Substitutions in a minibinder against a SnoaL-like protein

Our target is a bacterial SnoaL-like domain-containing protein.

Here is its sequence: MTNEEVKGIIENYVQAYNSFDVEGMARLLHTDIVFRNYSNGELNTETKGIEAFRELAEKSAKIFSSRRQTILACLVMDDKAEVQIDYEGTLAIDLPNGLKAGDTLQLKGKSIFMIKEGKVSLIEDYS

And here is the starting binder: GLEELEKLSREERREAVKELAKKFREKGPSGEDDAIVQVNVAGFDQSPKERQVAFLKYLLRYLAQ

The two are predicted to dock like this:
Amino acid sequence: MTNEEVKGIIENYVQAYNSFDVEGMARLLHTDIVFRNYSNGELNTETKGIEAFRELAEKSAKIFSSRRQTILACLVMDDKAEVQIDYEGTLAIDLPNGLKAGDTLQLKGKSIFMIKEGKVSLIEDYS
Amino acid sequence: GLEELEKLSREERREAVKELAKKFREKGPSGEDDAIVQVNVAGFDQSPKERQVAFLKYLLRYLAQ
Repeated sequence: MTNEEVKGIIENYVQAYNSFDVEGMARLLHTDIVFRNYSNGELNTETKGIEAFRELAEKSAKIFSSRRQTILACLVMDDKAEVQIDYEGTLAIDLPNGLKAGDTLQLKGKSIFMIKEGKVSLIEDYS
Repeated sequence: GLEELEKLSREERREAVKELAKKFREKGPSGEDDAIVQVNVAGFDQSPKERQVAFLKYLLRYLAQ
């Protein structure tokens, strides 16, 4: 795929995320999608396959009354992209860390995307 | 115990969350608990001490069940 086609897929994924459109996110994913979330250098969440991804994405969406990923930079090499992302959200629920519904969160991170057969086959979030 | 968490340094709290989050995953949580823990772990390092300690207490209580 061209670099622009890879960027387009990632932009569509982020747009779906920002719109609370879990099915829109899922349509861009390979059936064998692997999602990994790393924090503090440790793997803390992994899903394998589209159904496990959808379940986690649906539950995660319910945590927020608003959410937004903003792409700060996107570097594409072959079928891999490294994306710098600003995350912002407003909570819909109280969190066990003491934050309350209506509080805002902001976090900067990096995401790695890999493409296989025109679909996203790997997402790794680093924070 | 729980009051001892207040005495941990920031680096010790980072190591503690890694260990406790691993044990949380090993229990096989699903649904809301998994999503909530994911959000708190992702923001943990950037959180102030008070929120780090509150989340560590939550994980310890969860694991004690």

All the structures and effects on binding we discuss are computed predictions, not laboratory measurements.

We begin with Q46K/R51N in the binder, which ranks about level with the start. Position 46 loses contact with the target's L107, while N51 keeps the target's N97 but gives up L99 and a hydrogen bond to the G98 backbone. Those contacts seem dispensable here. The start remains our parent sequence, which we replace only when a variant ranks higher.

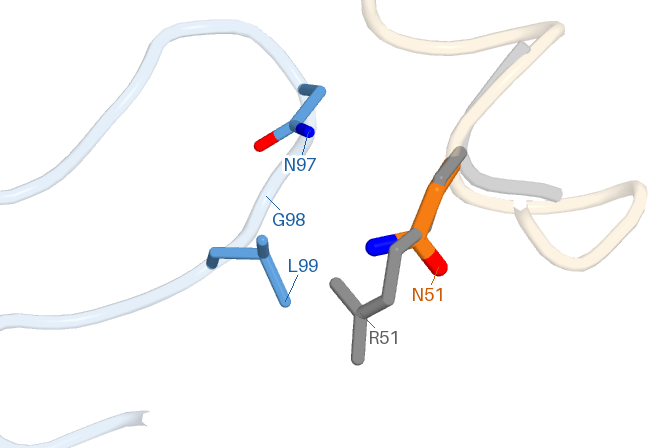
R51N beside the target's N97, G98 and L99, with the old side chain gray, the new one orange and target residues blue. These views use one predicted model apiece and draw its polar contacts as dashes; the text counts only contacts that most of the models share.

In round two, G31A ranks far higher and is carried forward. The glycine, in the binder's third helix, only grazes the target's E55 and K59, whereas alanine rests against E55. The added methyl group may both improve the fit against this target helix and steady the binder's own.

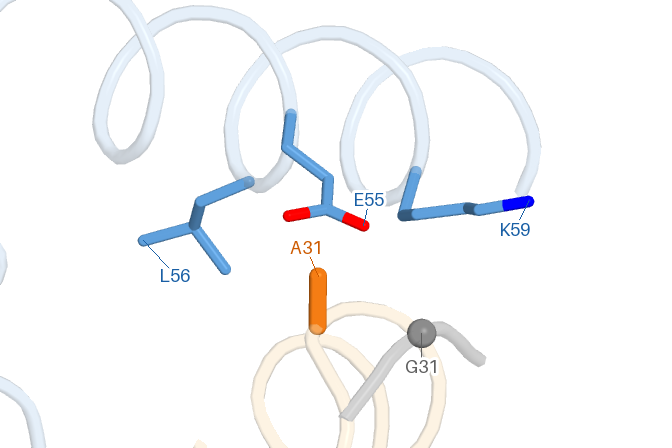
G31A near the target's E55, L56 and K59.

Next, K18N/R25I is predicted to weaken binding greatly. In the parent sequence's second helix, K18 meets the target's E42, and R25 lies against the target's N44 while hydrogen bonding to the L43 backbone. The variant cannot be placed reliably, so we can only suspect that reach or positive charge matters here.

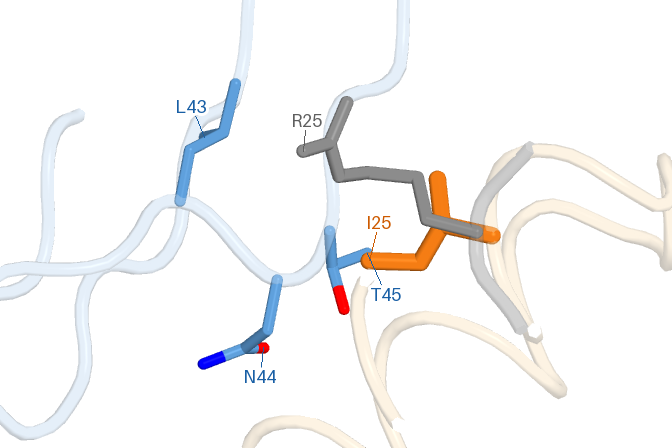
R25I laid onto the parent sequence's pose, by the target's L43, N44 and T45.

Round four, A21V/D34T, ranks higher, and both substitutions join the parent sequence. Valine reaches the target's N44, where alanine had no steady contact, and threonine settles against the target's L56, which aspartate only brushed. The binder's K18 also gains a salt bridge to the target's E42. Removing a charge beside a leucine plausibly helps, but we cannot divide the credit.

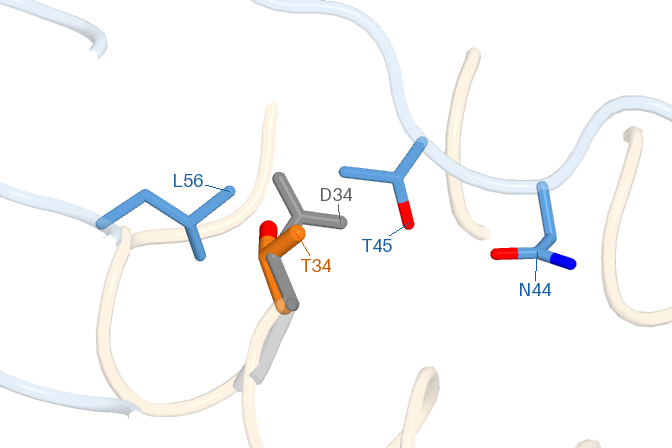
D34T with the target's N44, T45 and L56.

With V41G/R51Y, the design ranks lower. Tyrosine keeps arginine's contacts with the target's N97 and L99, but glycine loses valine's contact with the target's N44, and the binder's N40 loses a hydrogen bond to N97. A glycine might loosen the third helix, though either substitution could be responsible.

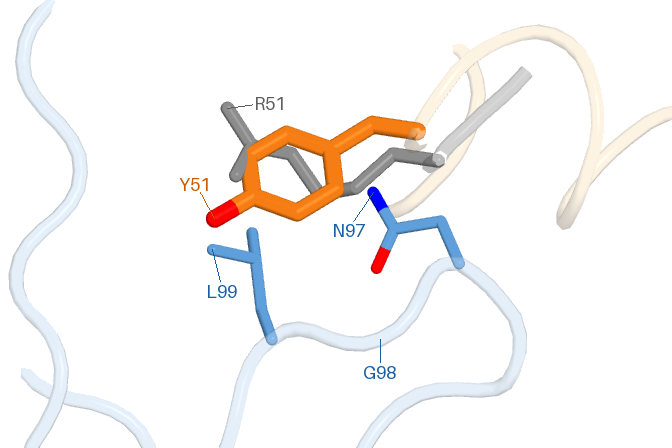
R51Y beside the target's N97, G98 and L99.

Round six brings A35H/Q38V, which ranks far lower. In the parent sequence, A35 sits against the target's K59 and S60, and Q38 against its N37. The variant has no dependable bound arrangement, so crowding by the histidine is only one possible explanation.

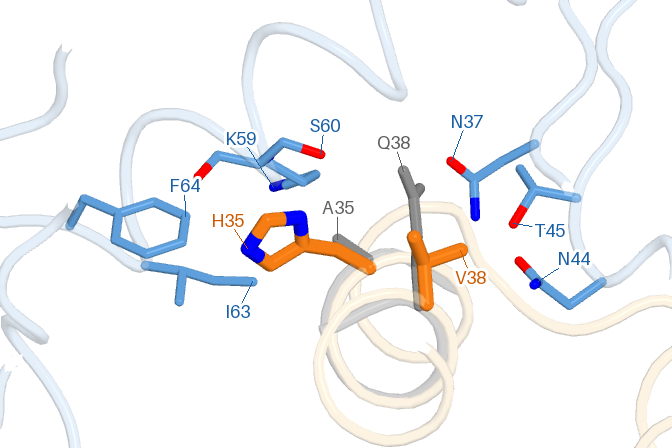
A35H/Q38V laid onto the parent sequence's pose, near the target's N37, T45, K59 and S60.

T34P/G43I is predicted to weaken binding. Proline retains only a glancing contact with the target's L56, and isoleucine merely skims the target's N97, L99 and L105. The binder's A31 and E32 also lose their contacts with the target's E55 and K59, as we might expect if proline distorts that end of the helix.

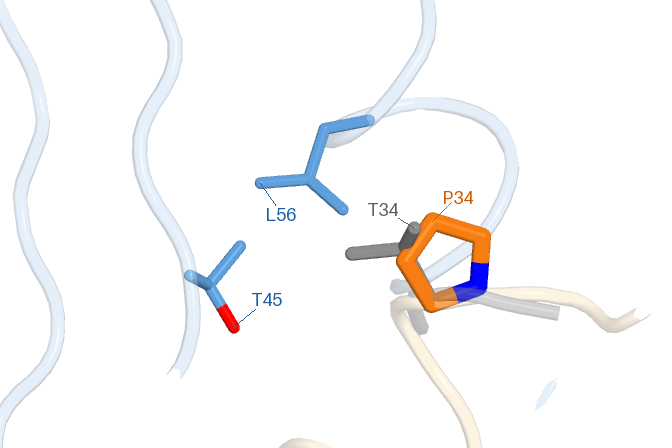
T34P next to the target's T45 and L56.

In round eight, Q38M/R51Q leaves the ranking essentially unchanged, so the parent sequence stays. Methionine keeps the target's N37 and adds F35, T45 and L56, while Q51 keeps the target's L99 but loses N97. The effects may cancel, or both may be small.

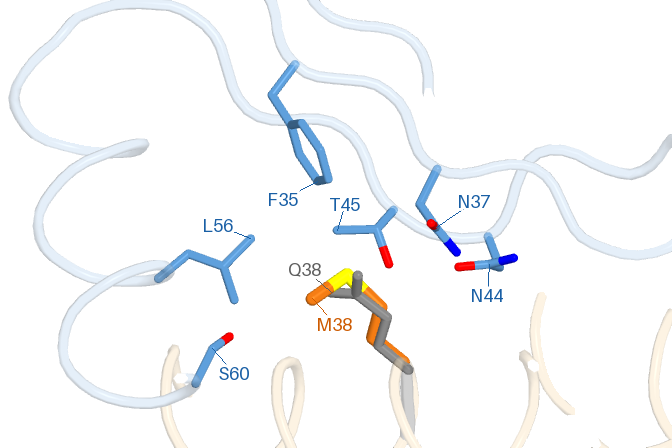
Q38M among the target's F35, N37, T45 and L56.

F44R/R51K ranks far lower. The original F44 hardly meets the target's N40, and R51 lies along the target's N97 and L99. With no trustworthy placement for the variant, contacts cannot explain the drop. Perhaps the phenylalanine supports the binder's own fold.

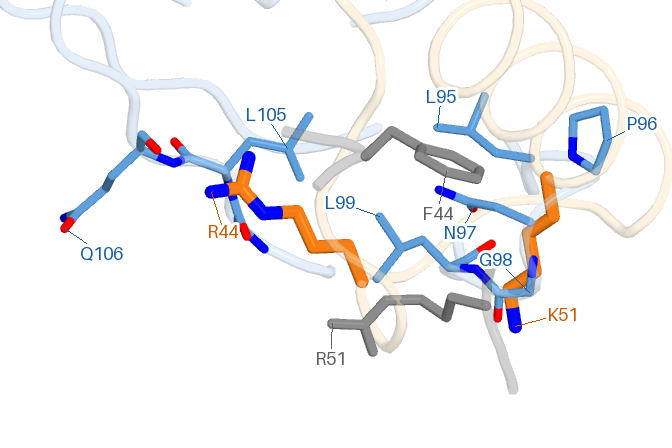
F44R/R51K laid onto the parent sequence's pose, near the target's N97, L99 and L105.

For Q38H/N40Y, the prediction is much weaker binding. Histidine adds a hydrogen bond to the target's N37 and a contact with F35. Tyrosine, however, trades the target's L95 for L99 and loses asparagine's hydrogen bonds to N97. The ring may fit this loop poorly, although the pair does not isolate it.

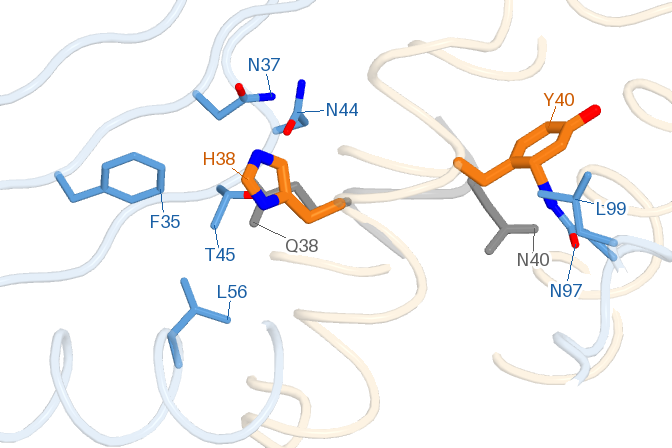
Q38H/N40Y with the target's F35, N37, N97 and L99.

Round eleven tests R51V alone, and it ranks lower. Valine still touches the target's L99 but no longer N97, and the binder's N40 loses its hydrogen bond to the N97 backbone. Since glutamine also lost N97 in a pair that held level, valine's short, branched shape may be the difficulty.

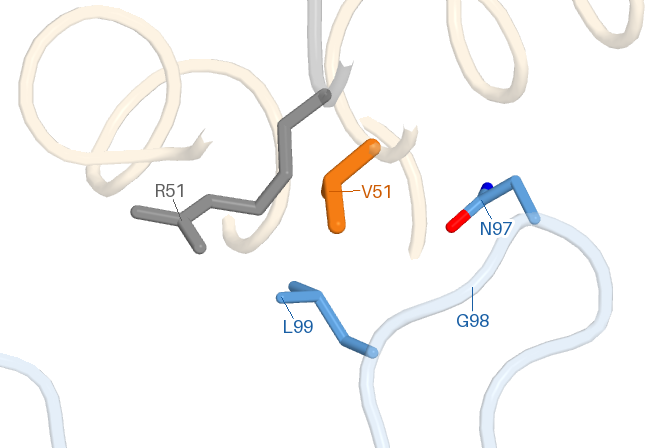
R51V beside the target's N97, G98 and L99.

R25V/Q38V is predicted to weaken binding. Position 25 keeps the target's N44 but loses L43, and position 38 shifts from the target's N37 to T45. The salt bridge from the binder's K18 goes too. These target strands may be better served by longer side chains.

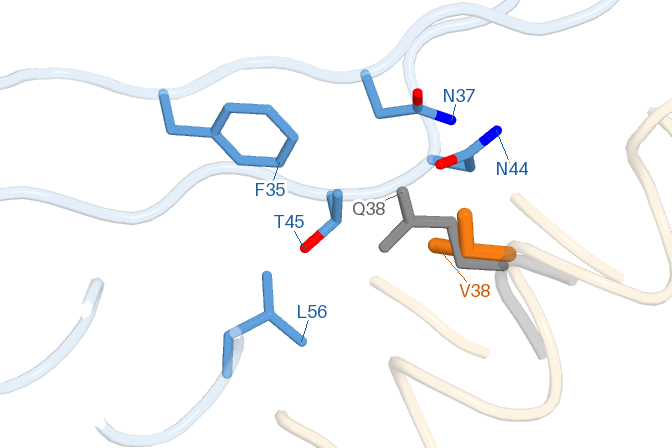
Q38V near the target's F35, N37 and T45.

Then comes R25Q/A42K, which ranks lower. Glutamine touches the target's N44 and hydrogen bonds to its backbone, but loses L43. Lysine, like the alanine before it, makes only marginal contact around the target's S39, so it probably adds bulk and charge without finding a partner.

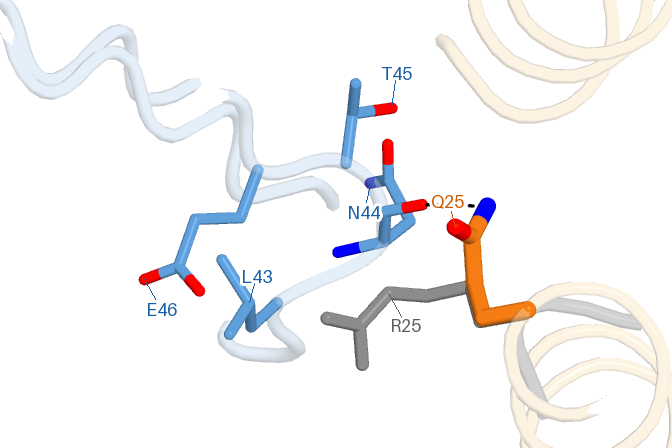
R25Q along the target's L43, N44, T45 and E46.

In round fourteen, E32D/A35V ranks far lower. Aspartate gains a salt bridge to the target's K59, and valine adds the target's I63 to alanine's contacts. Yet the binder's V39 loses the target's F64, and its F55 loses the target's N97. One reading, consistent with round six, is that extra bulk at position 35 displaces the helix.

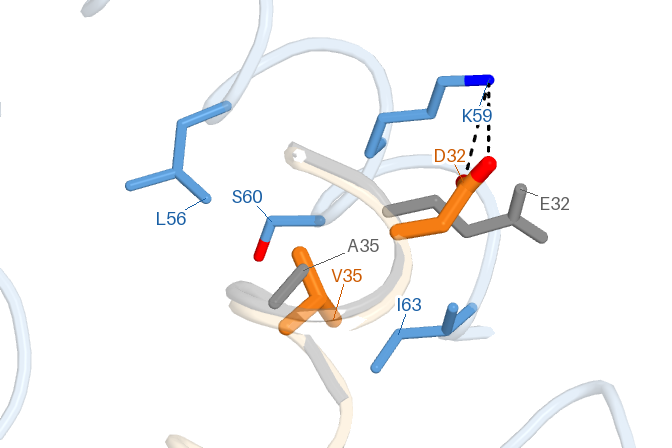
E32D/A35V by the target's L56, K59, S60 and I63.

On its own, I36Y is predicted to weaken binding sharply. Isoleucine rests on the target's P96, whereas tyrosine meets I93 instead, and the binder's F55 loses the target's N97. This suggests that a compact aliphatic side chain suits the proline's surroundings better than a large ring.

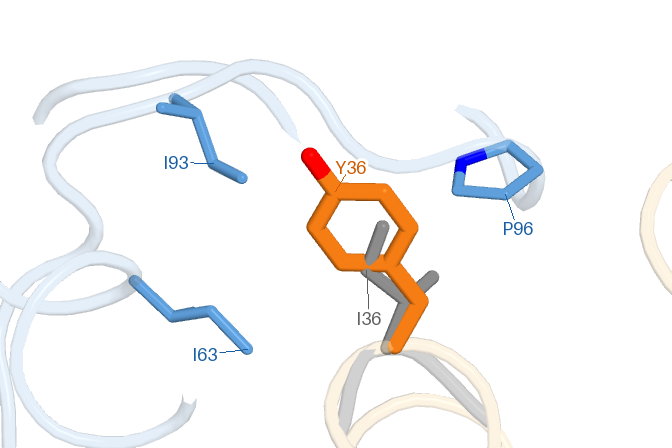
I36Y with the target's I63, I93 and P96.

R25F/Y58M ranks far lower. Methionine preserves tyrosine's contact with the target's P96. Phenylalanine keeps the target's N44 but loses L43, and the binder's V21 and V41 both come away from N44. The ring may disturb that cluster, or methionine may cover the proline less well.

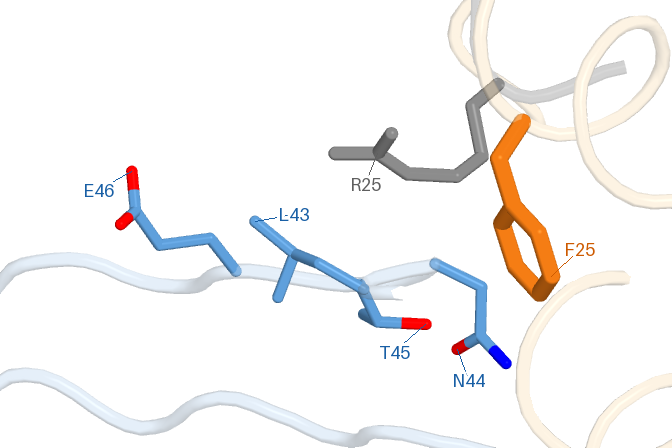
R25F along the target's L43, N44, T45 and E46.

Round seventeen, F55Y, adds just a hydroxyl group and ranks lower. Either ring touches the target's N97. Elsewhere the binder's K18 loses its salt bridge and its T34 gains the target's T45, but the local contacts offer no clear explanation.

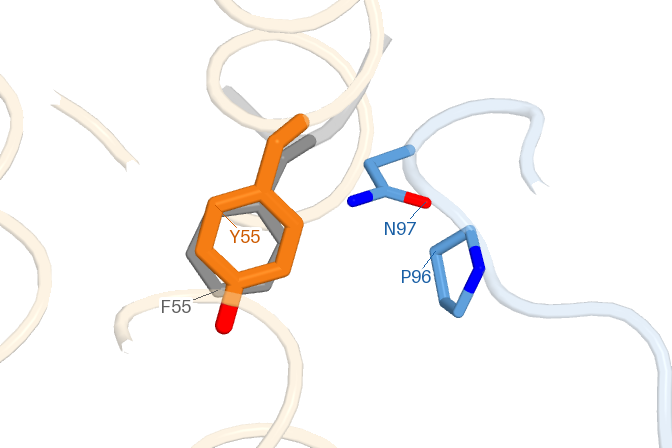
F55Y next to the target's P96 and N97.

Weaker binding is predicted for V39F/D45S. Valine touches the target's I63 and F64, while phenylalanine keeps only F64. Serine replaces aspartate's contact with the target's N40 with a hydrogen bond. The hydrophobic patch may favor the smaller side chain, though the lost charge could also matter.

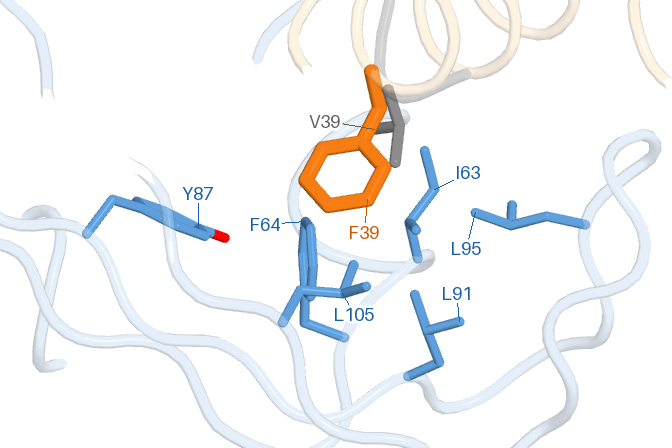
V39F among the target's I63, F64, Y87 and L95.

In round nineteen, N40L/G43I is predicted to strengthen binding, and we keep both substitutions. Leucine gives up asparagine's hydrogen bonds to the target's N97 but lies across L95, P96 and N97. Isoleucine only brushes the target, where glycine had no steady contact. A nonpolar fit to the loop is a plausible reason, but G43I, also present in round seven, is never tested alone.

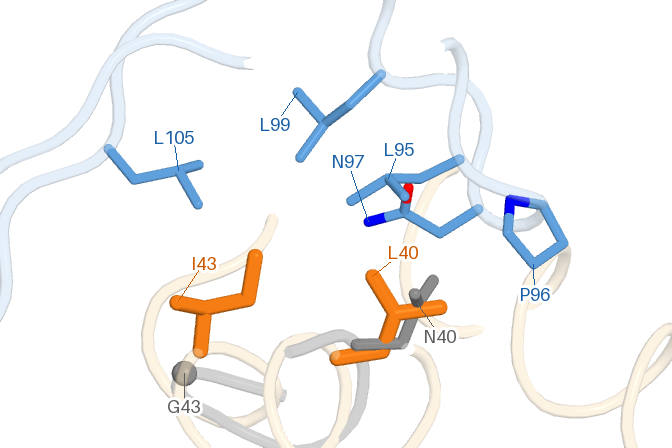
N40L/G43I with the target's L95, P96, N97, L99 and L105.

That gives us the best design of the series, A21V/G31A/D34T/N40L/G43I, which ranks far higher than the start and has a confidently predicted interface.

Its sequence is: GLEELEKLSREERREAVKELVKKFREKGPSAEDTAIVQVLVAIFDQSPKERQVAFLKYLLRYLAQ

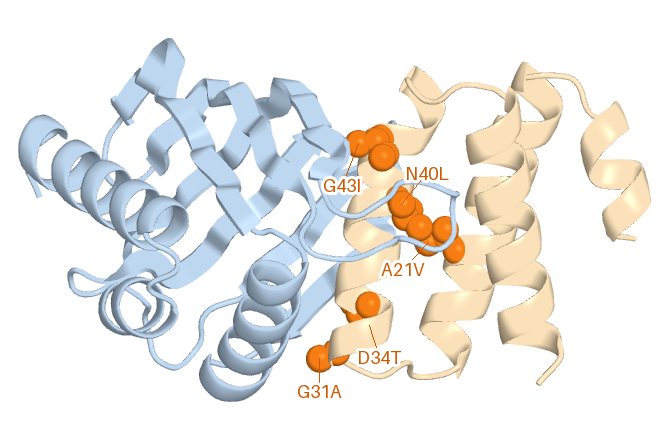
The final complex, with the target pale blue, the binder pale orange and side chains that differ from the start as orange spheres.

So what does this target want? The predictions favor an interface carried by the binder's third helix, with small side chains facing the target's helix from E55 to S60: alanine at 31, the one gain isolated to a single substitution, threonine at 34 and alanine at 35. They favor aliphatic residues at binder positions 36, 39 and 40, against the target's I63, F64 and the loop around P96. On one flank, the binder's V21 and its long, polar R25 and Q38 meet the target's strands. On the other, its R51 and aromatic Y58 cover the loop.

The predictions argue against tyrosine at binder positions 36 and 55, and valine at 51. Less certainly, because the evidence comes from pairs, they disfavor bulk at 35, rings at 39 or 40, proline at 34, glycine at 41, and replacing the binder's R25 or F44.